# Reshaping a nanobody interface on an EthD domain protein

The surface covered by this nanobody was a largely helical patch on an EthD domain-containing protein from Paraburkholderia sacchari, with some strand and loop alongside. It mixed aromatic and aliphatic side chains with polar ones.

Target sequence: MFTAVILMKRKDGTTREEFLDYYRDRHGPLMVTLMKDKGLVSYEHFPLNLDAYPGLHLSPEAKEWDAVSIYTYESQQKCEECWSIPEVIVDSQNFMNQTTMITIPVDRRMVFP

Starting nanobody: QVQLVESGGGLVQPRGSLRLSCAASGFEVGLFLMSWYRQAPGKEREMVSTIEAIDGSTNYSDSVKGRFTISRDNAKNTVYLHMNSLKPEDTAVYYCNAEMWMFSPWGQGTQVTVSS

Predicted structure:
């Protein structure tokens, strides 16, 4: 199993609503279509919701970001192959800023449901 | 499977020319930042030239400006480094690199030797 985290910012000149709608309705389904038979095990969206919860003390750095994705693949090689698919790169450019995104390999641990 | 294979290195006289090739498989070179690096014995690997994804904007280190040209042939899925006016200090192993999100594959390198 190989798990990667992506922190992303919306494409310049787009609203957060435009970003989140494209992410949910266009990008997410396309990624599943492209990757489900190429070693994708799970794919999760975590849109940031920084303004919805009154009384939170948030670090200033959190406000720079719009969403987190978590991908799990059967292997690192499968992740590399999937992320090399041209449609993955091209569609990501339609709604997110690829130059500022952060990609992080992680060890997935289920400590509690 | 993602792979980069460099070729075209060899022994050359000063002021000579070489063309290096970086053949890619498993991805399209035009969609990623492609770079040439070099490493001389006992030195750290250094950037030589880059070519940007899509628009193909190029950049060069000061040591090679005006002498080296990076180019890309998307139909052959290959990146080139045209090296002119070669100097003994250009002697190094030359590596091709792609920046593919968290993955940054390297080729095995090709030796360029400029006789002194």

The nanobody's CDR1 lay against the target's Pro86 and Ile89, while CDR3 covered Trp83 and its surroundings. Numbering runs sequentially along each chain rather than following an antibody scheme.

All structures and binding changes here were computed, and none was measured. Each design made two substitutions in the nanobody and was compared with the parent, meaning the best design up to that point.

## 1. Positions 99 and 101

Changing glutamate 99 to aspartate and tryptophan 101 to methionine, both in CDR3, was predicted to strengthen binding. The nanobody's Trp101 had packed against the target's Trp83, Val88, Ile89, Ser92, Gln98 and Met101, with a hydrogen bond to Gln98. Methionine gave up that bond and Val88, but kept the rest and reached Met96. A flexible, nonpolar chain may have fitted this site more easily than a rigid indole.

Neither acid at 99 made steady contact, although an indirect contribution was possible. Elsewhere, the nanobody's Phe32 gained the target's Ser84 and Pro86, its Met102 gained Ile6 and lost Phe2, and its Val2 and Glu28 lost their contacts. This design became the parent.

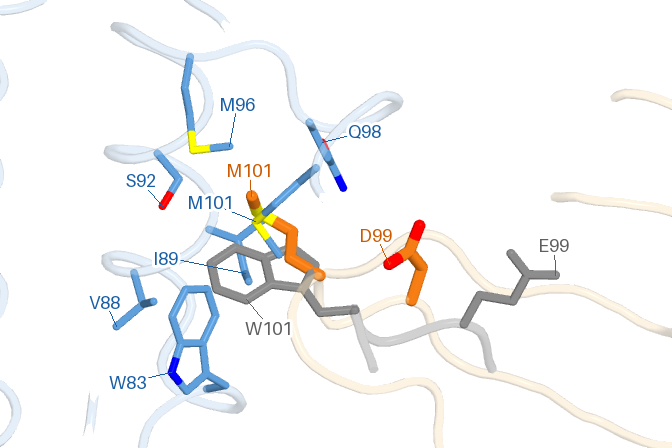
Tryptophan 101 to methionine and glutamate 99 to aspartate, with old side chains in gray, new ones in orange, and target residues including Trp83, Ile89 and Met96 in blue. In every panel, a dashed line is a polar contact in that particular model; the text follows the consensus of the predictions, so the two can differ.

## 2. Positions 31 and 100

Leucine 31 to arginine in CDR1, together with methionine 100 to arginine in CDR3, gave a large predicted loss. The leucine had rested on the target's Pro86 and the methionine on Ser84. The variant could not be placed reliably, so its contacts were unknown. Two long, charged side chains plausibly suited these uncharged packing sites poorly.

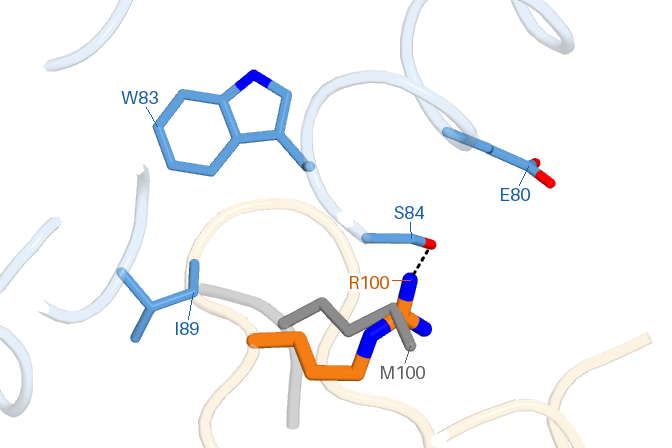
Methionine 100 to arginine, shown with the target's Glu80, Trp83, Ser84 and Ile89.

## 3. Positions 30 and 32

With glycine 30 to arginine and phenylalanine 32 to tyrosine in CDR1, the design ranked lower. Phe32 had covered the target's Ser84, Pro86 and Ile89. Tyrosine kept Ile89 and hydrogen-bonded to the Ser84 backbone, but its other packing disappeared, as did that of the nanobody's Met100 on Ser84. The new bond may not have repaid those losses. Position 30 stayed out of steady contact, though replacing glycine could have restricted the loop.

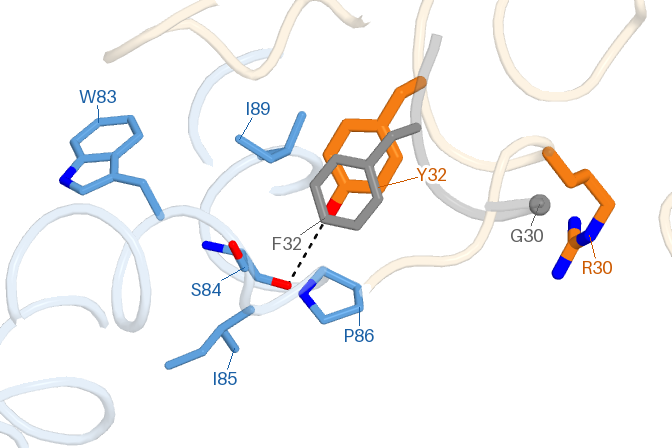
Phenylalanine 32 to tyrosine and glycine 30 to arginine, with the target's Ser84, Pro86 and Ile89.

## 4. Positions 100 and 101

Replacing methionine 100 with glutamine and methionine 101 with asparagine was expected to reduce affinity sharply. In the parent, the first met the target's Ser84 and the second occupied the site lined by Trp83, Ile89 and Met96. No dependable binding arrangement emerged. Amides are costly to bury without hydrogen-bond partners, which may have mattered especially in the largely nonpolar surroundings of position 101.

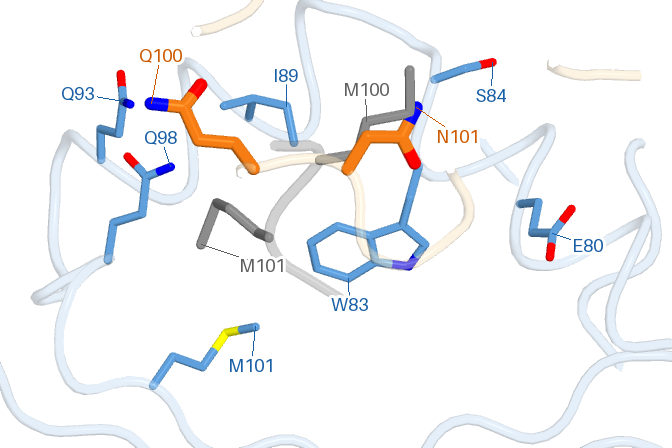
Methionine 100 to glutamine and methionine 101 to asparagine, overlaid on the parent's pose near the target's Trp83, Ser84 and Ile89.

## 5. Positions 99 and 102

Aspartate 99 to glutamate and methionine 102 to arginine made a much poorer predicted binder. The nanobody's Met102 had reached between the target's strand residues Ile6 and Tyr71 and its helical Cys79 and Trp83. The variant's position on the target was uncertain. Since the starting design had docked with glutamate at 99, a charge in this hydrophobic recess was the likelier problem.

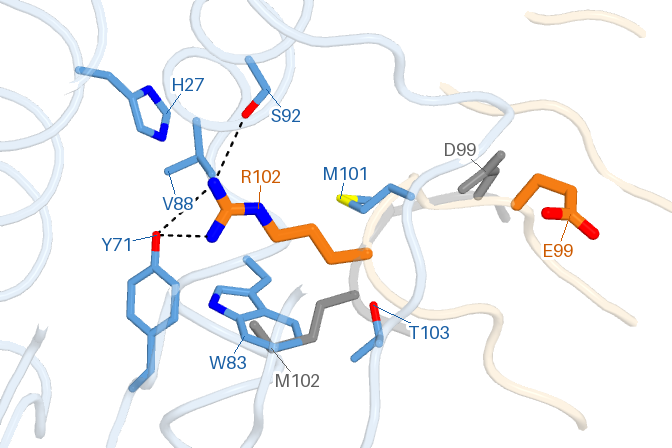
Methionine 102 to arginine and aspartate 99 to glutamate, with target residues including Tyr71, Trp83 and Thr103.

## 6. Positions 27 and 102

The combination of phenylalanine 27 to tyrosine in CDR1 and methionine 102 to leucine ranked far lower. Phe27 had only grazed the target's Ser84, whereas Met102 had engaged Ile6, Tyr71, Cys79 and Trp83. No reliable pose was found. Leucine preserved hydrophobicity, but it is shorter and branched, so the recess may have needed methionine's reach and shape.

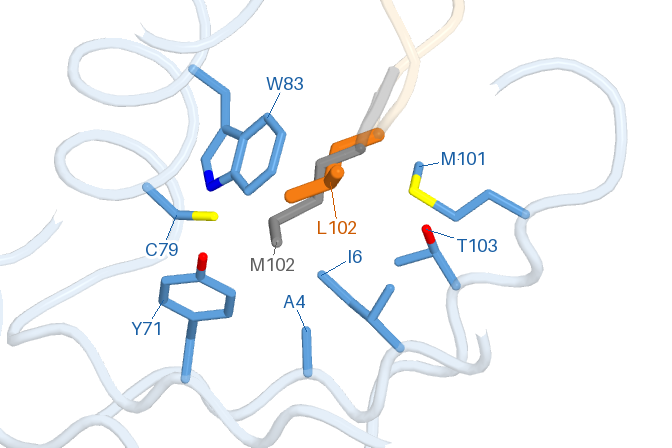
Methionine 102 to leucine among the target's Ile6, Tyr71, Cys79 and Trp83.

## 7. Positions 27 and 99

Pairing phenylalanine 27 to tyrosine with aspartate 99 to asparagine was predicted to weaken binding. Position 27 lost its faint touch on the target's Ser84, and Asn99 brushed Gln98, where aspartate had made no steady contact. The nanobody's Phe32 also came off the target's Pro86. These small shifts did not clearly explain the result. Still, this variant docked with Tyr27, which pointed toward Leu102 as the larger problem in design 6.

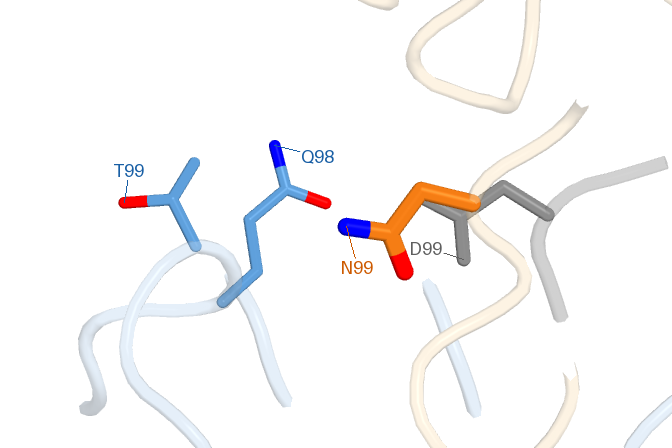
Aspartate 99 to asparagine beside the target's Gln98 and Thr99.

## 8. Positions 32 and 103

Phenylalanine 32 to serine, along with phenylalanine 103 to glutamate in CDR3, produced a steep predicted loss. The first ring had covered the target's Ser84, Pro86 and Ile89, and the second Glu80 and Trp83. The variant had no trustworthy placement. Removing both rings presumably sacrificed much packing, and the new acid might have been repelled by the target's Glu80.

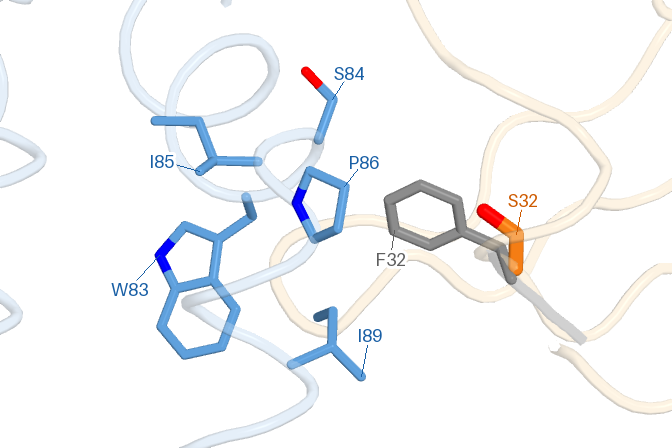
Phenylalanine 32 to serine, overlaid on the parent's pose by the target's Ser84, Pro86 and Ile89.

## 9. Positions 32 and 54

Phenylalanine 32 to histidine in CDR1 and isoleucine 54 to glycine in CDR2 were together expected to enhance affinity. Histidine kept the contact with the target's Ile89 but no longer packed against Ser84 or Pro86. Position 54 made no steady contact before or after. The contacts therefore did not explain the gain. A smaller, more polar ring or a freer CDR2 backbone might have helped the loops settle. Both substitutions were carried forward in the new parent.

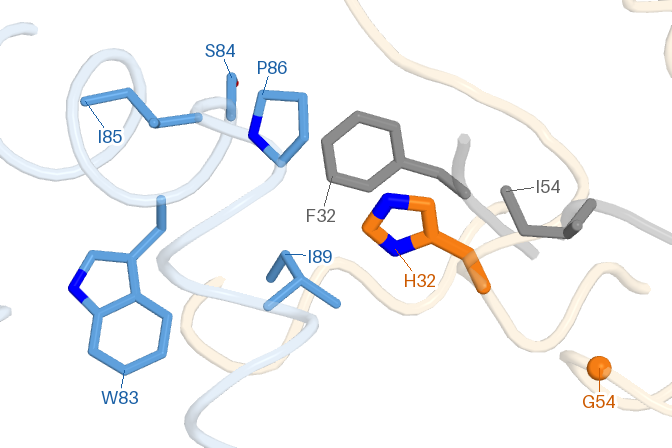
Phenylalanine 32 to histidine and isoleucine 54 to glycine, with the target's Ser84, Pro86 and Ile89.

## 10. Positions 31 and 33

Changing leucine 31 to isoleucine and leucine 33 to tyrosine in CDR1 gave a better predicted binder. In the parent, Leu31 packed against the target's Pro86 and Val90 and made a backbone hydrogen bond to Gln93. Isoleucine retained these and added Ile89, suggesting that its branching suited this nonpolar helix face.

Leu33 had made no steady contact, but the longer tyrosine reached the target's Gln98 and Thr99. The nanobody's Asp99 also gained a backbone hydrogen bond to Gln98. The footprint thus widened in two places, and this design became the parent.

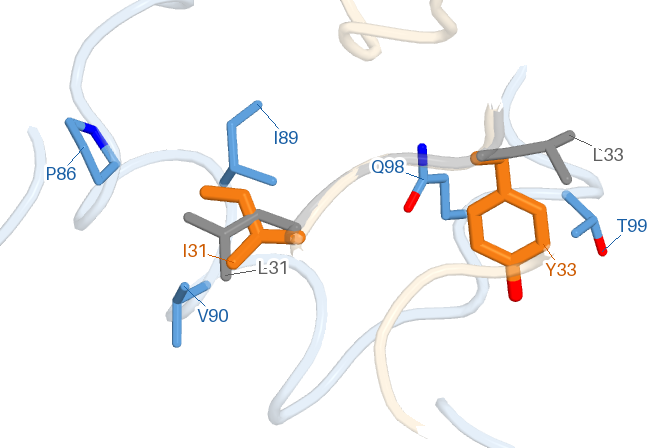
Leucine 31 to isoleucine and leucine 33 to tyrosine, with the target's Pro86, Ile89, Val90, Gln98 and Thr99.

## 11. Positions 32 and 99

Histidine 32 to tryptophan plus aspartate 99 to arginine was predicted to weaken binding greatly. His32 had leaned on the target's Ile89, and Asp99 had both packed against and hydrogen-bonded to Gln98. The variant's pose was unresolved. Tryptophan may have crowded the helix, while arginine's length and opposite charge could have disrupted the polar arrangement at Gln98.

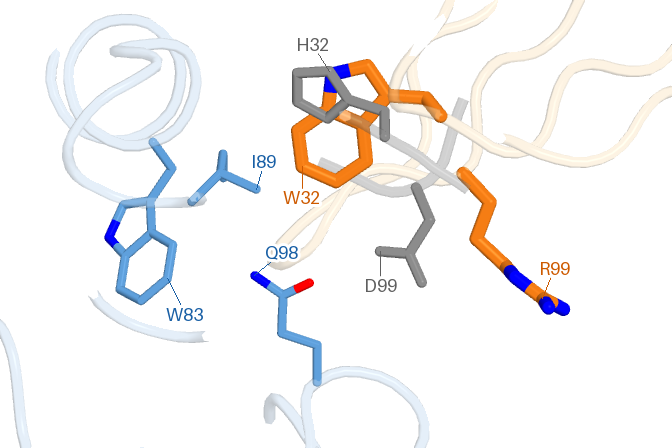
Histidine 32 to tryptophan and aspartate 99 to arginine, with the target's Trp83, Ile89 and Gln98.

## 12. Positions 33 and 103

Tyrosine 33 to phenylalanine and phenylalanine 103 to leucine ranked lower than the parent. Position 33 still met the target's Gln98 and Thr99, and position 103 still met Glu80 and Trp83, so the contacts offered no clear explanation. The missing hydroxyl may have mattered beside polar residues, or leucine may have covered Trp83 less fully than a flat ring.

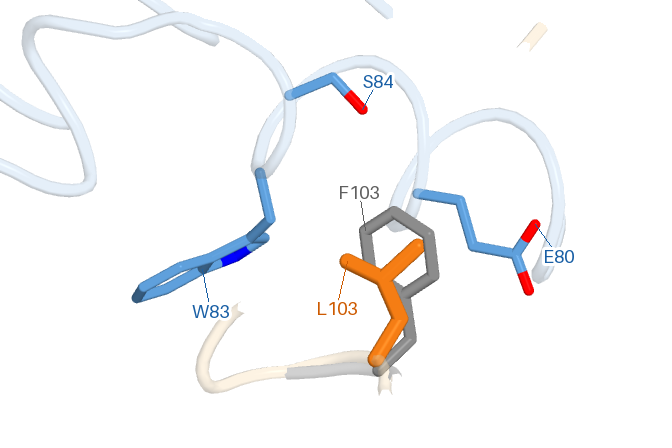
Phenylalanine 103 to leucine near the target's Glu80, Trp83 and Ser84.

## 13. Positions 31 and 33

Isoleucine 31 to leucine with tyrosine 33 to arginine resulted in a predicted loss. Leucine held the target's Pro86, Val90 and Gln93 but gave up Ile89. Arginine made no steady contact where tyrosine had covered Gln98 and Thr99, and the nanobody's Asp99 lost its backbone bond to Gln98. This undid the contacts added in design 10, supporting the inference that they had been useful.

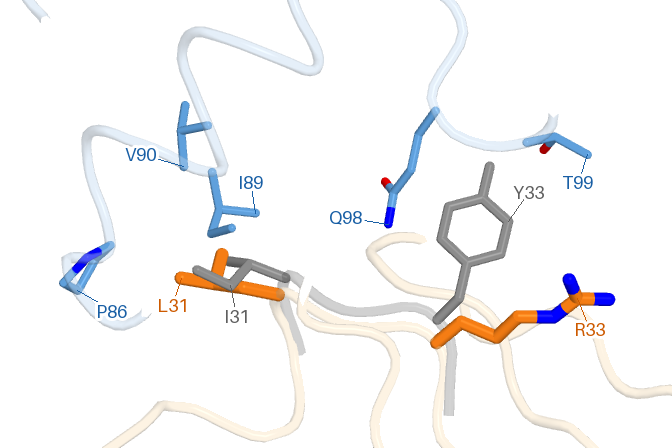
Isoleucine 31 to leucine and tyrosine 33 to arginine, with the target's Pro86, Ile89, Val90, Gln98 and Thr99.

## 14. Positions 31 and 101

Isoleucine 31 to leucine and methionine 101 to proline were expected to reduce affinity substantially. Proline kept the target's Trp83 and Ile89 and made a backbone hydrogen bond to Thr103, but lost Ser92, Met96, Gln98 and Met101. Leu31 kept its packing without the bond to Gln93.

The nanobody's Tyr33 lost its contacts, and Asp99 its backbone bond. New packing of the nanobody's Glu28 on the target's Pro86, and of Met102 on Thr103, apparently did not compensate. Because design 13 also carried Leu31 and suffered less, the short, rigid proline was the likelier main cause.

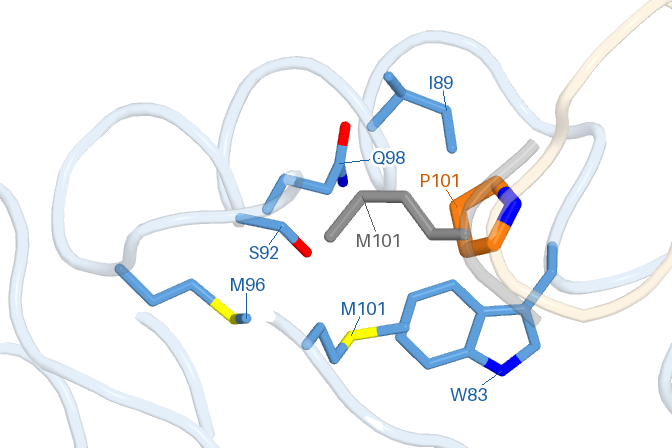
Methionine 101 to proline among the target's Trp83, Ile89, Ser92, Met96, Gln98 and Met101.

## 15. Positions 33 and 103

A far poorer predicted binder came from tyrosine 33 to leucine and phenylalanine 103 to alanine. The rings had covered the target's Gln98 and Thr99 at one site and Glu80 and Trp83 at the other. The variant could not be docked with confidence. Earlier parents had docked with Leu33, so suspicion fell mainly on alanine, which would have left little to pack against Trp83.

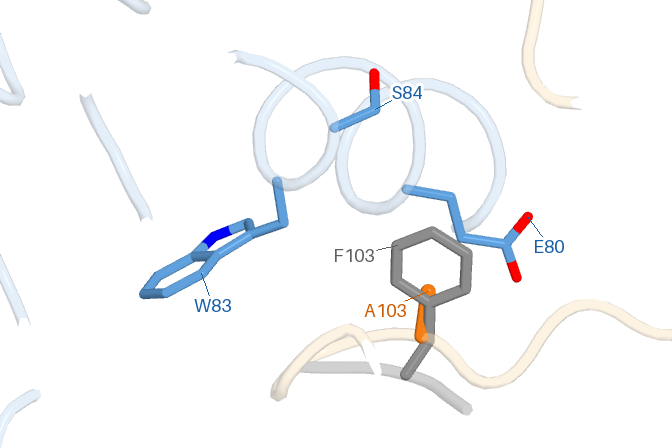
Phenylalanine 103 to alanine near the target's Glu80, Trp83 and Ser84.

## 16. Positions 99 and 103

Aspartate 99 to glutamate combined with phenylalanine 103 to asparagine ranked much lower. The parent's Asp99 had bonded to the target's Gln98, and its Phe103 had rested on Glu80 and Trp83. No convincing pose remained. Glutamate's extra carbon could have upset the hydrogen-bond geometry, while a small amide was probably a poor replacement for a hydrophobic ring.

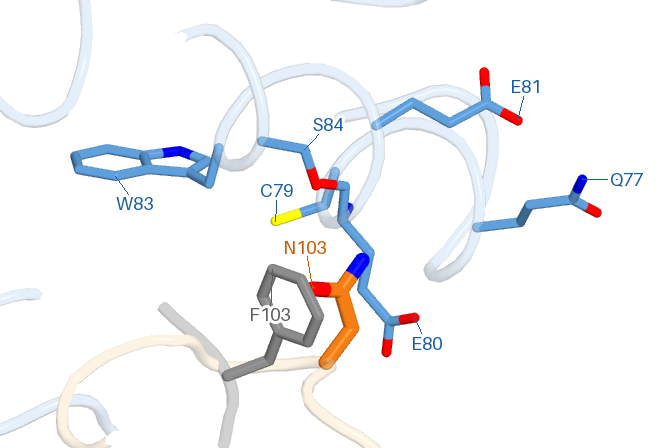
Phenylalanine 103 to asparagine, overlaid on the parent's pose near the target's Cys79, Glu80 and Trp83.

## 17. Positions 33 and 100

Substituting tyrosine 33 to phenylalanine and methionine 100 to serine led to a large predicted loss. Phe33 retained the target's Thr99 but lost Gln98. Ser100 only skimmed Trp83 and Ile89, leaving methionine's former partner Ser84, although the nanobody's Phe103 picked up the target's Cys79. Phe33 had accompanied a smaller loss in design 12, suggesting that the bulk of Met100 mattered more than its modest contact implied.

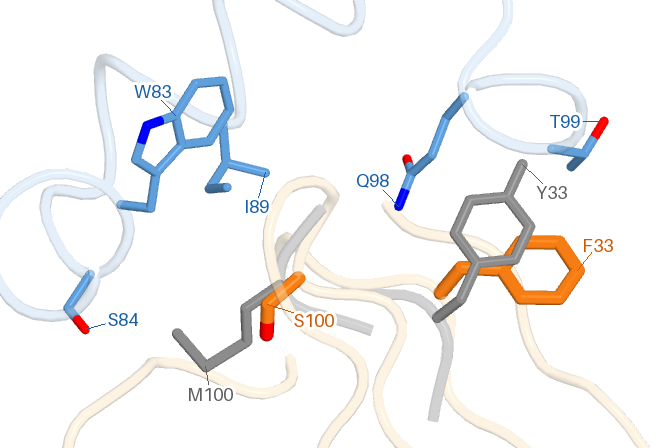
Tyrosine 33 to phenylalanine and methionine 100 to serine, with the target's Trp83, Ser84, Ile89, Gln98 and Thr99.

## 18. Positions 31 and 33

Isoleucine 31 to serine and tyrosine 33 to tryptophan were predicted to weaken binding markedly. Serine lost the packing on the target's Pro86 and Val90 and the bond to Gln93, keeping only glancing contact with Ile89 and Gln93. Tryptophan left Gln98 and scarcely reached Thr99. Serine was probably too small and polar for its patch, and the larger ring did not translate into more contact.

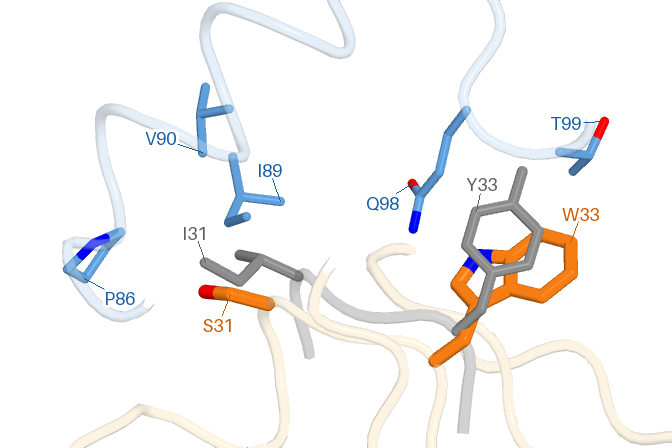
Isoleucine 31 to serine and tyrosine 33 to tryptophan, with the target's Pro86, Ile89, Val90, Gln98 and Thr99.

## 19. Positions 31 and 103

With isoleucine 31 to threonine and phenylalanine 103 to isoleucine, the design ranked far below the parent. The original side chains had covered the target's Pro86, Ile89 and Val90, and its Glu80 and Trp83, respectively. The variant's placement was unreliable. Threonine kept the branching but brought a hydroxyl to a nonpolar patch, and isoleucine may have lacked the reach and flat face of phenylalanine.

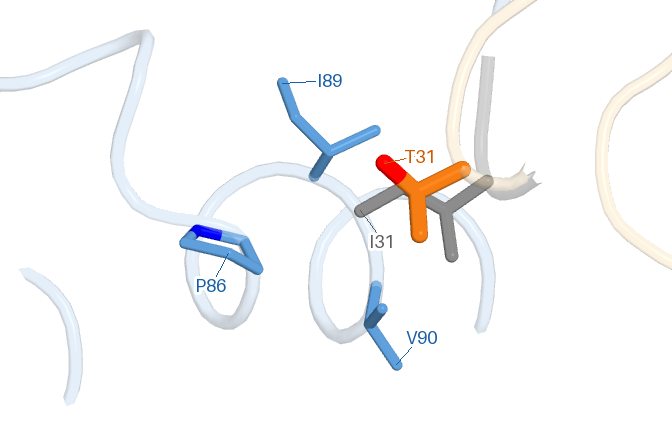
Isoleucine 31 to threonine beside the target's Pro86, Ile89 and Val90.

## The best design and what the target favored

Design 10 was the best overall, ranking far above the start with a confidently predicted interface. It carried Ile31, His32, Tyr33, Gly54, Asp99 and Met101 in place of the starting residues.

Final nanobody: QVQLVESGGGLVQPRGSLRLSCAASGFEVGIHYMSWYRQAPGKEREMVSTIEAGDGSTNYSDSVKGRFTISRDNAKNTVYLHMNSLKPEDTAVYYCNADMMMFSPWGQGTQVTVSS

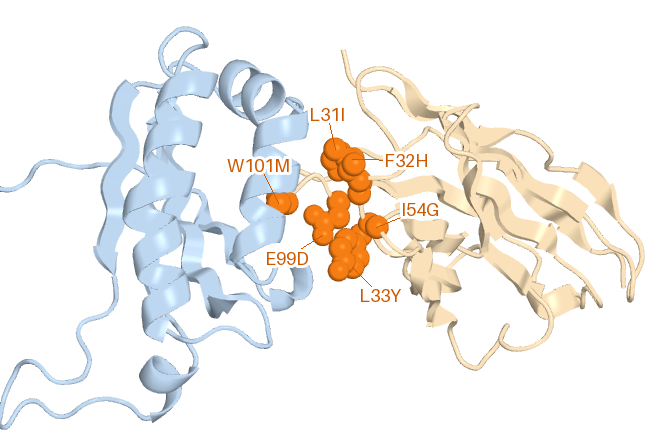
The whole final complex, with the target in pale blue, the nanobody in pale orange, and side chains that differ from the start as orange spheres.

Because substitutions always came in pairs, preferences at individual positions remained inferences. In CDR3, the predictions favored a hydrophobic run around the target's Trp83. The nanobody's Met100 covered Ser84, its Met101 reached toward Ile89 and Met96, its Met102 extended to Ile6 and Cys79, and its Phe103 lay against Glu80 and Trp83. Flexible, unbranched side chains appeared to suit the first three positions, and an aromatic ring the last.

In CDR1, the predictions favored isoleucine at 31 against the target's Pro86, Ile89 and Val90, with a backbone bond to Gln93, and a compact ring such as histidine at 32 against Ile89. The polar patch at the target's Gln98 and Thr99 was best served by the nanobody's Tyr33 and a short acid, Asp99.

The predictions argued against charged, polar or shortened side chains at nanobody positions 31 and 100 through 103, against tryptophan at 32 or 33, and against assuming that one hydrophobic residue could stand in for another at 102 or 103.